Student: The target is a transposase family protein from Enterococcus cecorum.

Target sequence: MSLLNNIKKNCPSTTTFIKKLLSIKDDNITFPTYTDALSEEEVHAVPSKVFSGLLSYPENPYCCPKCGVVGSVIKHTPKASLIQMIPYQNVPTYLRLYKQRYRCKDCDHTFSSTTKIVDENCYLSNALKFAILNDLKEKCSMTDIANRYFVSTKT

Starting minibinder: AIIAEEIKRKRREEKRKQLEKLIKQLEPIGKIVLQILETVEEKMEKTTNKEEKRELQQQVQQLKSIAFELFEILQQLEKELEEIA

Structure prediction before any mutation:
């Protein structure tokens, strides 16, 4: 009955649709039905669009990346990460990405699935970073960029 | 009482059929919009003319707007269908 159980149910039609809308190029990211995939929420006190999806490897990793034991990796509880995406129609847009985690049964090491759409420990998508960098080349002020992408001038 | 209940059941079934028909009609339109979007994005990447690239960027924005609105319509229809169930 949890929202996470619904998010884990891949709906291929919404997955294709959302990946096109958000320019997501990662085969390991899937989305649920239309109802569960999009919500309207306040983020930093601003009405925003939030897409919710799952990042999970198709198979558990072959061996533990820390200790090397083969066949020791089992799934661990997914953890949500809120990633800022390029705004759509001047509405701040986010991806709430539930990242499947894994645990080694032998050494208890835990680690998360990864994706190239966002750098580790970063909350801005790489597509958003690229858009900001291109605008800096065009002599846009930091204030103009902050207003355009709904980001802090301190970023 | 029995007749009133049968009328309610028929109304719910009629509404369910209407919603399912709308979803079935709109999903292929969404696929077409996404295919056009992909084609325009490919042209935009290949174009070296700044004026053509700017026009193609405007078309991409319009197509994404249409696709997003279609997604929200499909979401609303799905929510209504779930409320009937």
């Amino acid at each position: 009955m949890s929202l996470l159980n619904n998010i884990k149910k891949n709906c291929p039609s919404t997955t294709t649709f959302i990946k096109k809308l958000l320019s997501i190029k990662d085969d390991n990211i899937t989305f649920p039905t239309y109802t569960d995939a999009l919500s309207e929420e306040e983020v930093h006190a601003v009405p925003s669009k939030v897409f919710s999806g799952l990042l999970s490897y198709p198979e558990n990793p072959y061996c533990c990346p820390k200790c090397g034991v083969v066949g020791s990796v089992i799934k661990h509880t997914p953890k949500a990460s809120l990633i800022q995406m390029i705004p759509y129609q001047n509405v701040p847009t986010y991806l709430r990405l539930y990242k499947q985690r894994y645990r080694c049964k032998d050494c208890d090491h835990t680690f998360s699935s990864t994706t190239k759409i966002v750098d580790e420990n970063c909350y801005l998508s790489n597509a958003l970073k690229f858009a900001i960098l291109n605008d800096l080349k065009e002599k846009c002020s930091m204030t103009d960029i902050a207003n355009r992408y709904f980001v802090s001038t301190k970023t | 009482a029995i007749i009133a209940e049968e009328i309610k059941r028929k109304r719910r079934e009629e509404k369910r059929k209407q919603l399912e028909k709308l979803i079935k009609q709109l999903e292929p339109i969404g696929k077409i919009v996404l295919q056009i979007l992909e084609t325009v994005e490919e042209k935009m990447e290949k174009t070296t003319n700044k004026e053509e690239k700017r026009e193609l960027q405007q078309q991409v924005q319009q197509l994404k707007s249409i696709a997003f609105e279609l997604f929200e319509i499909l979401q609303q229809l799905e929510k209504e269908l779930e409320e009937i169930a």

All structures and binding outcomes here are computed rather than measured. For the first trial, does E42D/K64R/F68M raise predicted binding?

Tutor: It does, and all three substitutions carry forward. On the binder's second helix, Arg64 keeps the lysine's contact with target Tyr88, adding packing on Ile86 and a hydrogen bond to the Pro87 backbone. Flexible Met68 stays against target Lys49, Phe51 and Tyr88, trading Leu21 for Leu38 and Gln89. Binder position 42 makes no steady contact, so the other two probably matter more.

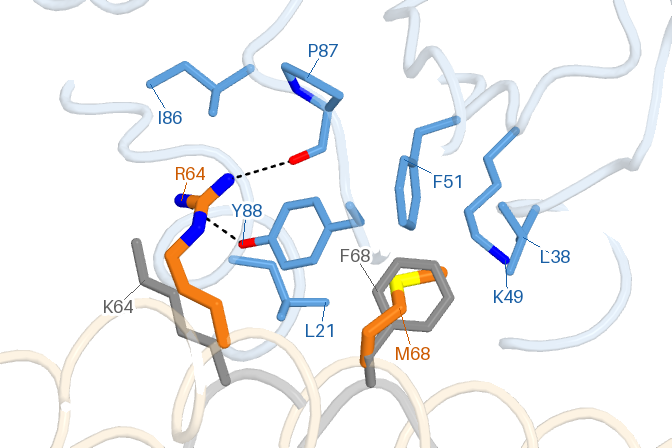
F68M/K64R near target Phe51, Pro87 and Tyr88, with old side chains gray, new ones orange and target residues blue. Only one of the repeated predictions is pictured each time, with dashes for its possible hydrogen bonds; the discussion ignores those that don't recur across predictions.

Student: Quick check on L34A/F71L/E72L: gain, loss, or wash?

Tutor: A predicted loss. Leu72 cannot form the glutamate's salt bridge to target Lys49, and the smaller Leu71 loses target Leu21. Ala34, on the first helix, keeps the leucine's partners. The missing charge pair is a plausible cause.

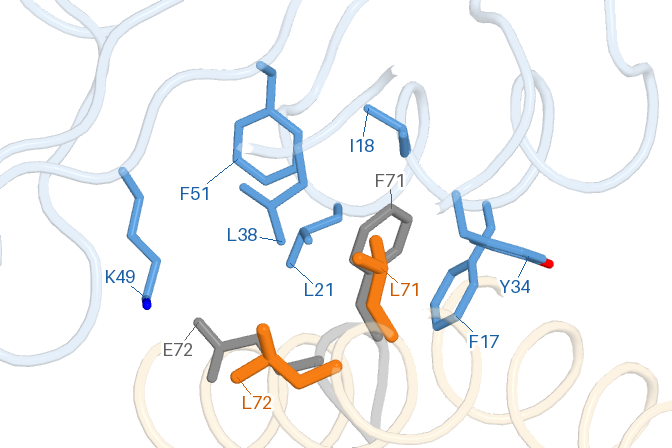
F71L/E72L beside target Leu21, Leu38 and Lys49.

Student: Is L34Y/R64F predicted to strengthen or weaken binding?

Tutor: To weaken it greatly. Tyr34 adds target Thr16, but Phe64 rests against target Leu21, abandoning the arginine's hydrogen bonds to Pro87 and Tyr88. A nonpolar ring may be a poor replacement for that donor.

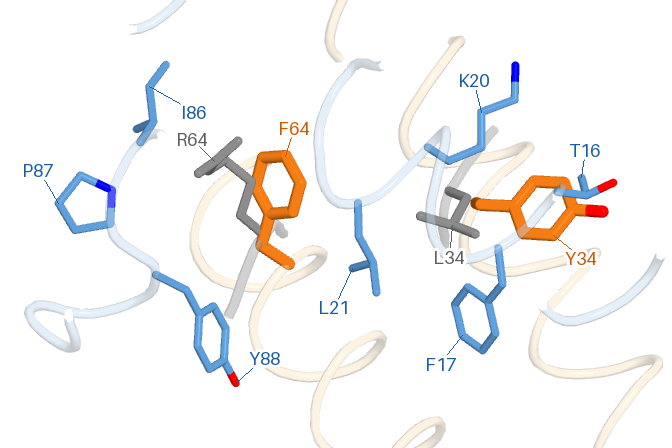
L34Y/R64F with target Thr16, Leu21, Pro87 and Tyr88.

Student: Is L74F/Q75L/E78I enhancing, neutral, or detrimental?

Tutor: Strongly detrimental to predicted affinity. Binder Gln75 and Glu78 hydrogen-bond to the backbone of target Tyr34 and Thr35. Leucine and isoleucine still touch Tyr34 but cannot make those bonds, while binder Phe74 shifts from target Tyr34 to Cys11 and Phe17.

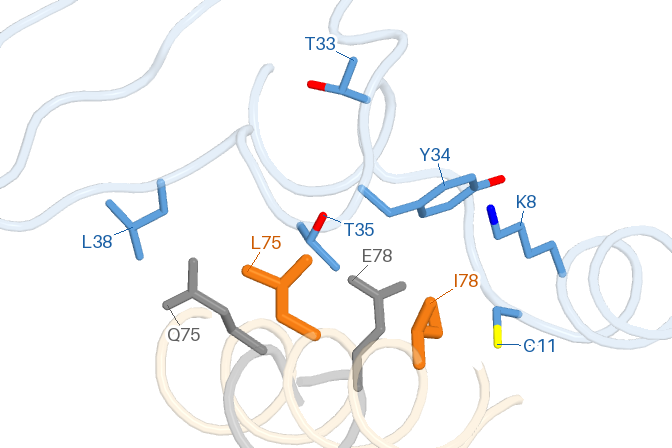
Q75L/E78I near target Tyr34, Thr35 and Leu38.

Student: Sort E41S/Q75L/E78Y: stronger binder, weaker binder, or no change?

Tutor: Weaker, as modelled. Binder position 41 has no steady contact either way. Leu75 and Tyr78 lie against target Tyr34, but the backbone bonds vanish again, suggesting that packing alone serves this patch poorly.

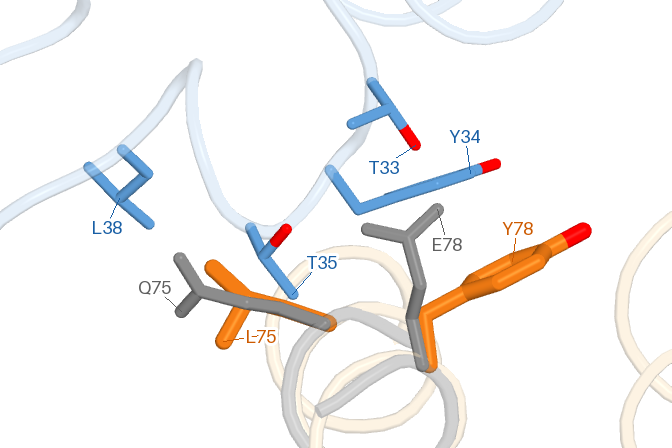
Q75L/E78Y beside target Thr33, Tyr34 and Thr35.

Student: Which way does predicted affinity move with L37I/A67Q/E82D?

Tutor: Sharply downward. No reliable bound arrangement emerges, so contacts cannot explain it. Binder Ala67 grazed target Phe17 and Leu21, nonpolar neighbours that might disfavor glutamine.

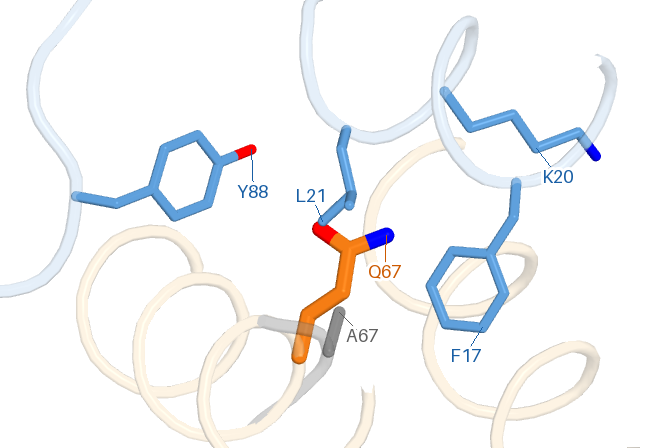
A67Q laid onto the earlier design's pose, near target Phe17 and Leu21.

Student: Does L70T/Q75S/E78Q raise predicted binding?

Tutor: No, it lowers it greatly. Short Ser75 keeps the bond to target Tyr34's backbone but loses those to Thr35 and Leu38, and Gln78 only brushes the patch. Thr70's new packing on target Phe17 apparently cannot compensate. Being polar seems insufficient without the reach and geometry.

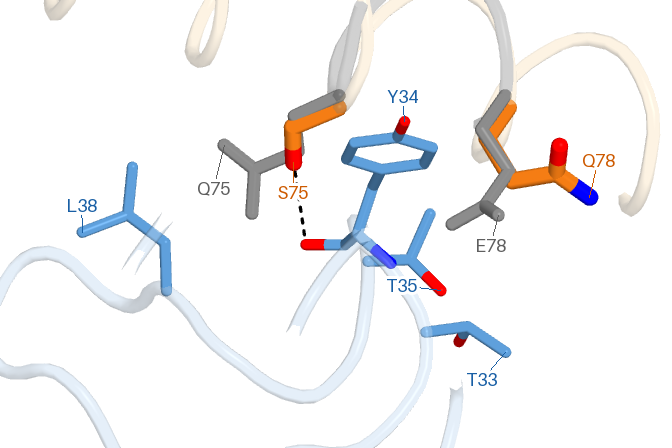
Q75S/E78Q with target Tyr34, Thr35 and Leu38.

Student: E27D/A67Y/E69S: gain, loss, or wash?

Tutor: A large predicted loss. Tyr67 gains packing on target Phe17, Lys20 and Leu21, and Ser69 bonds to target Gln89, but the shorter Asp27 loses its hydrogen bond to target Tyr34. That loss or the tyrosine's bulk could be responsible.

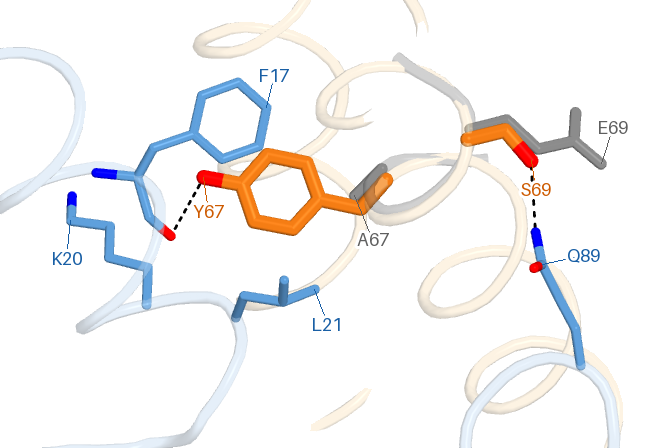
A67Y/E69S near target Phe17, Leu21 and Gln89.

Student: Is K31Y/A67L/F71L expected to strengthen or weaken binding?

Tutor: To strengthen it, making this the best design so far. Where Lys31 had no steady contact, Tyr31 lies against target Ser13, Thr16 and Phe17. Leu67 reaches target Phe17, Lys20 and Leu21, while Leu71 retains only target Ile18 and Tyr34. Better coverage of the target helix plausibly outweighs the lost ring.

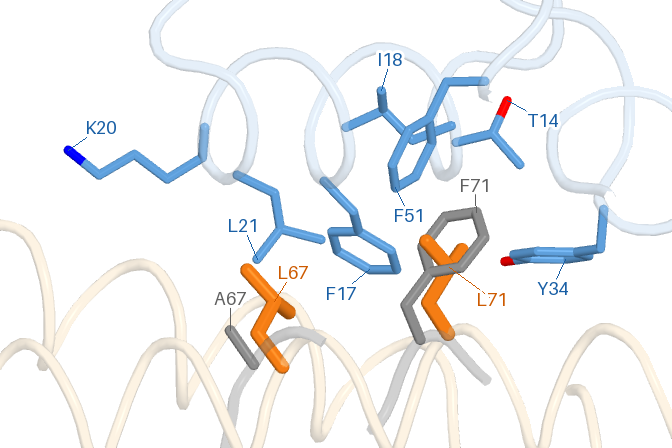
F71L/A67L among target Phe17, Ile18, Leu21 and Tyr34.

Student: How would you classify E41Y/R64Y/L67F?

Tutor: Strongly detrimental in the prediction, with no dependable placement on the target. In the best design so far, Glu41 pairs with target Lys20, and Arg64 now bonds to the backbone of target Lys20 and Leu21. Rings could disrupt these interactions and crowd the space Leu67 filled.

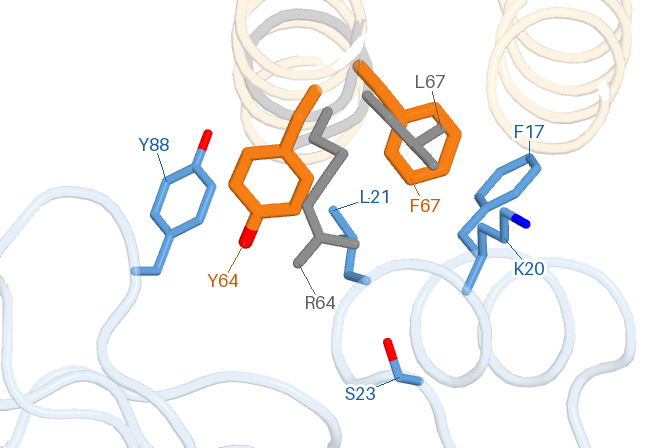
R64Y/L67F laid onto the earlier design's pose, beside target Phe17, Lys20 and Leu21.

Student: Where does R64P/L67Y/E82Y belong: stronger, weaker, or unchanged?

Tutor: Predicted much weaker, and its contacts are uncertain. Pro64 cannot donate the arginine's hydrogen bonds and may distort the binder helix. Tyrosines also replace the well-packed Leu67 and Glu82, which bonded to target Thr35.

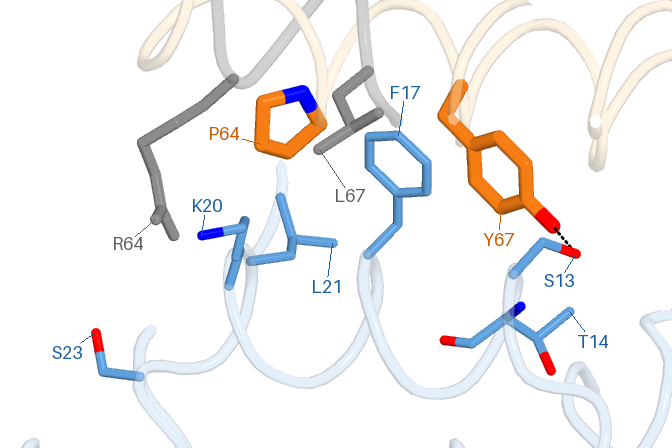
L67Y/R64P with target Phe17, Lys20 and Leu21.

Student: Which direction does affinity take with L67M/E72H/E78P?

Tutor: Steeply downward in the prediction, again without a trustworthy complex. The variant removes Glu72, partner of target Lys49, and Glu78, which bonded to target Thr33, Tyr34 and Thr35. Those losses and a helix-straining proline are likely causes; Met67's share is unknown.

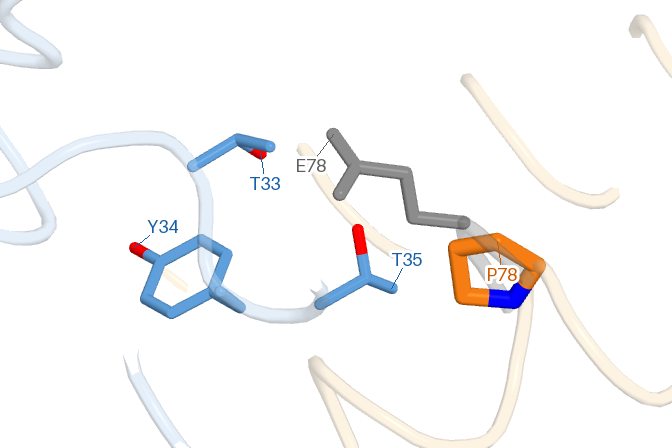
E78P near target Thr33, Tyr34 and Thr35.

Student: Say whether E27L/L34D/E82T raises binding.

Tutor: It doesn't; predicted binding is about flat, so none is kept. Leu27 exchanges hydrogen bonds to target Ser13 and Tyr34 for packing on Phe17. Asp34 loses target Lys20 and Thr82 loses target Thr35, but binder Glu38 regains a salt bridge to Lys20. These changes may cancel.

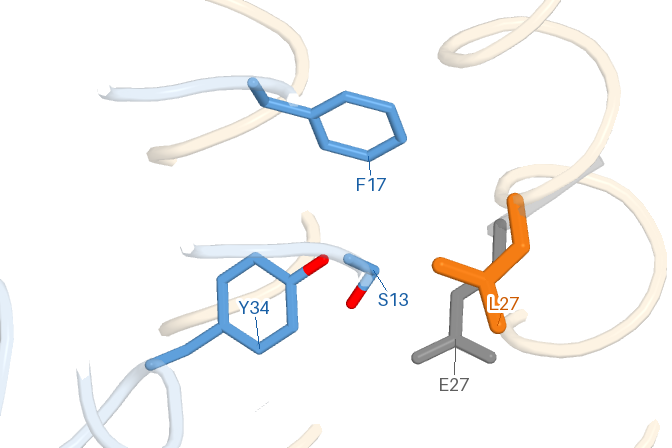
E27L beside target Ser13, Phe17 and Tyr34.

Student: Gain, loss, or wash for Y31F/L71V/L74Q?

Tutor: A large computed loss. Phe31 loses target Ser13, Val71 trades target Ile18 for Phe17, and Gln74 stays against target Tyr34, which binder Glu27 releases. Smaller or more polar side chains may cover this hydrophobic patch less well.

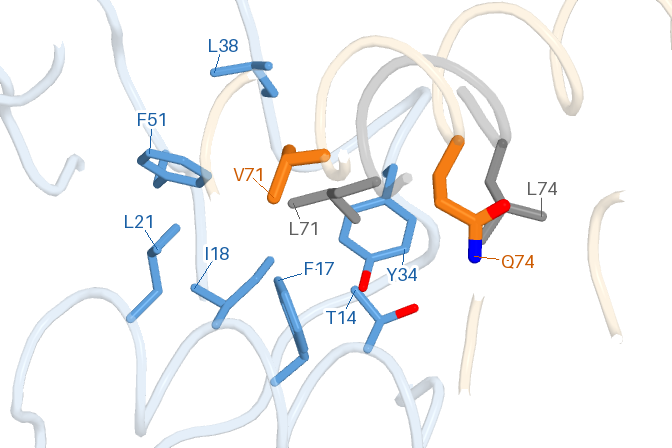
L71V/L74Q among target Phe17, Ile18 and Tyr34.

Student: Is E27A/L37V predicted to strengthen or weaken binding?

Tutor: To weaken it. Ala27 loses the bonds to target Ser13 and Tyr34, touching Asn10 and Cys11 instead. Binder Tyr31 loses its packing, and Val37 scarcely reaches target Lys20. Glu27 may help position the first helix, though the earlier leucine variant suggests packing can stand in.

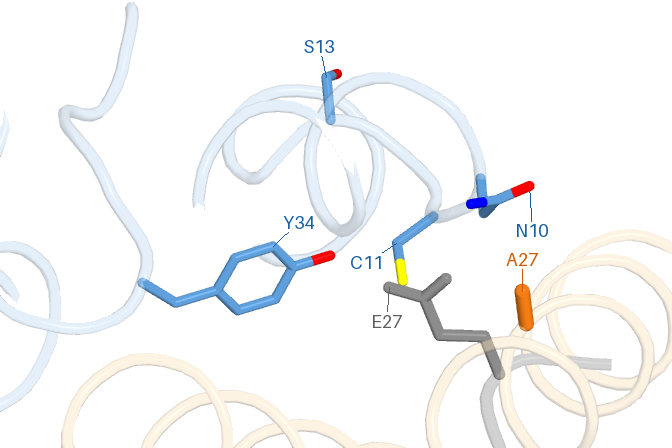
E27A with target Asn10, Cys11, Ser13 and Tyr34.

Student: Classify S65W/L74F/Q75I: enhancing, neutral, or detrimental?

Tutor: Very detrimental to modelled affinity, with no credible docking to inspect. Binder Ser65 bonded to target Gln89, and Leu74 touched target Tyr34. Larger rings might not fit there, and Ile75 cannot reproduce the glutamine's bonds to the target backbone.

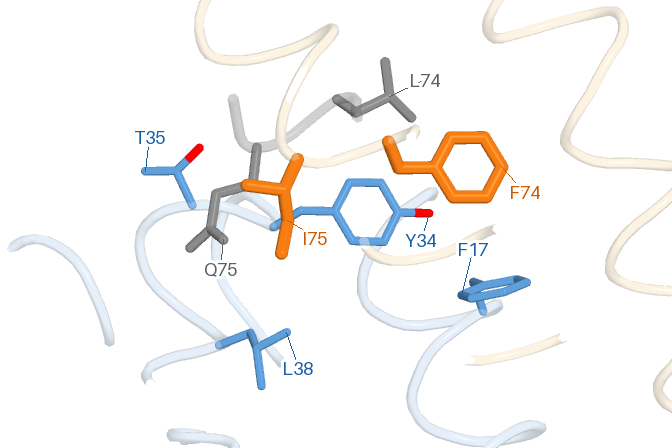
Q75I/L74F near target Phe17, Tyr34, Thr35 and Leu38.

Student: And L34A/L37V: stronger, weaker, or no change?

Tutor: Predicted stronger, so both are kept. Ala34 gives up target Thr16, but both smaller residues still touch target Lys20. That lysine's salt bridge switches from binder Glu41 to Glu38, and binder Glu45 pairs with target Lys25. Less bulk may let the first helix settle more favorably. Each substitution appeared earlier in a losing combination, so context seems to matter.

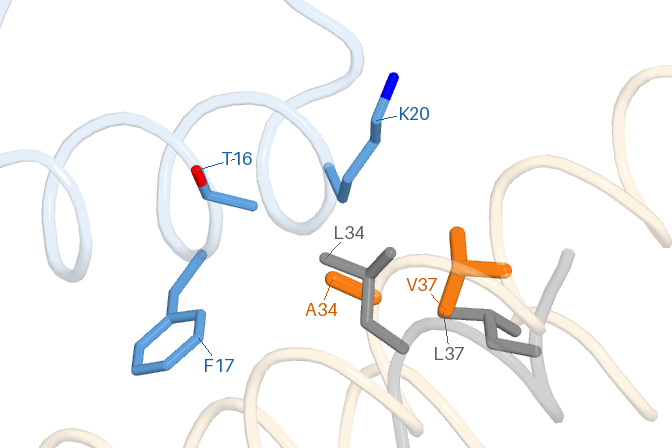
L34A/L37V beside target Thr16, Phe17 and Lys20.

Student: Which design is best overall?

Tutor: That one, predicted to bind far better than the start. It carries K31Y/L34A/L37V/E42D/K64R/A67L/F68M/F71L.

Final sequence: AIIAEEIKRKRREEKRKQLEKLIKQLEPIGYIVAQIVETVEDKMEKTTNKEEKRELQQQVQQLRSILMELLEILQQLEKELEEIA

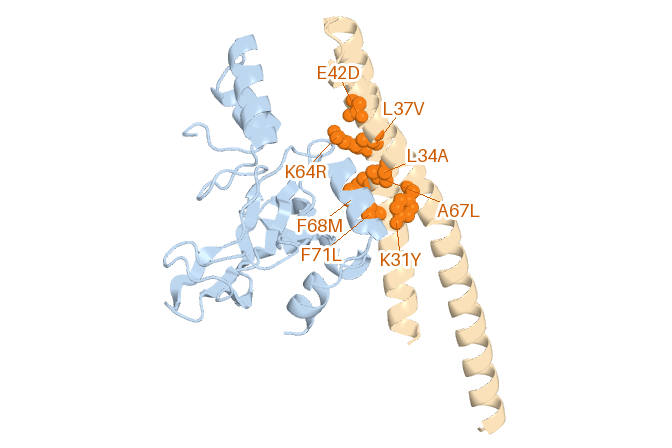
The final complex, with the target pale blue, the binder pale orange and side chains that differ from the start as orange spheres.

Student: What does this target want from a binder?

Tutor: The predictions favor a moderately sized hydrophobic centre. Binder Leu67, Leu71 and Leu74 together cover target Phe17, Ile18, Leu21 and Tyr34, while Met68 reaches target Leu38, Phe51 and Tyr88. On the first helix, they favor aromatic Tyr31 over target Phe17, and small residues at 34 and 37 beside target Lys20.

Around that centre, they favor polar side chains with enough reach, especially binder Gln75 and Glu78 for the backbone at target Tyr34 and Thr35. Binder Arg64 and Glu27 add hydrogen bonds, and glutamates at 38, 45 and 72 pair with target Lys20, Lys25 and Lys49.

They disfavor replacing binder Gln75, Glu78 or Glu72, aromatic rings at 64, 67 or 74, and prolines in the second helix. Every trial combines substitutions, so these single-position preferences remain inferences.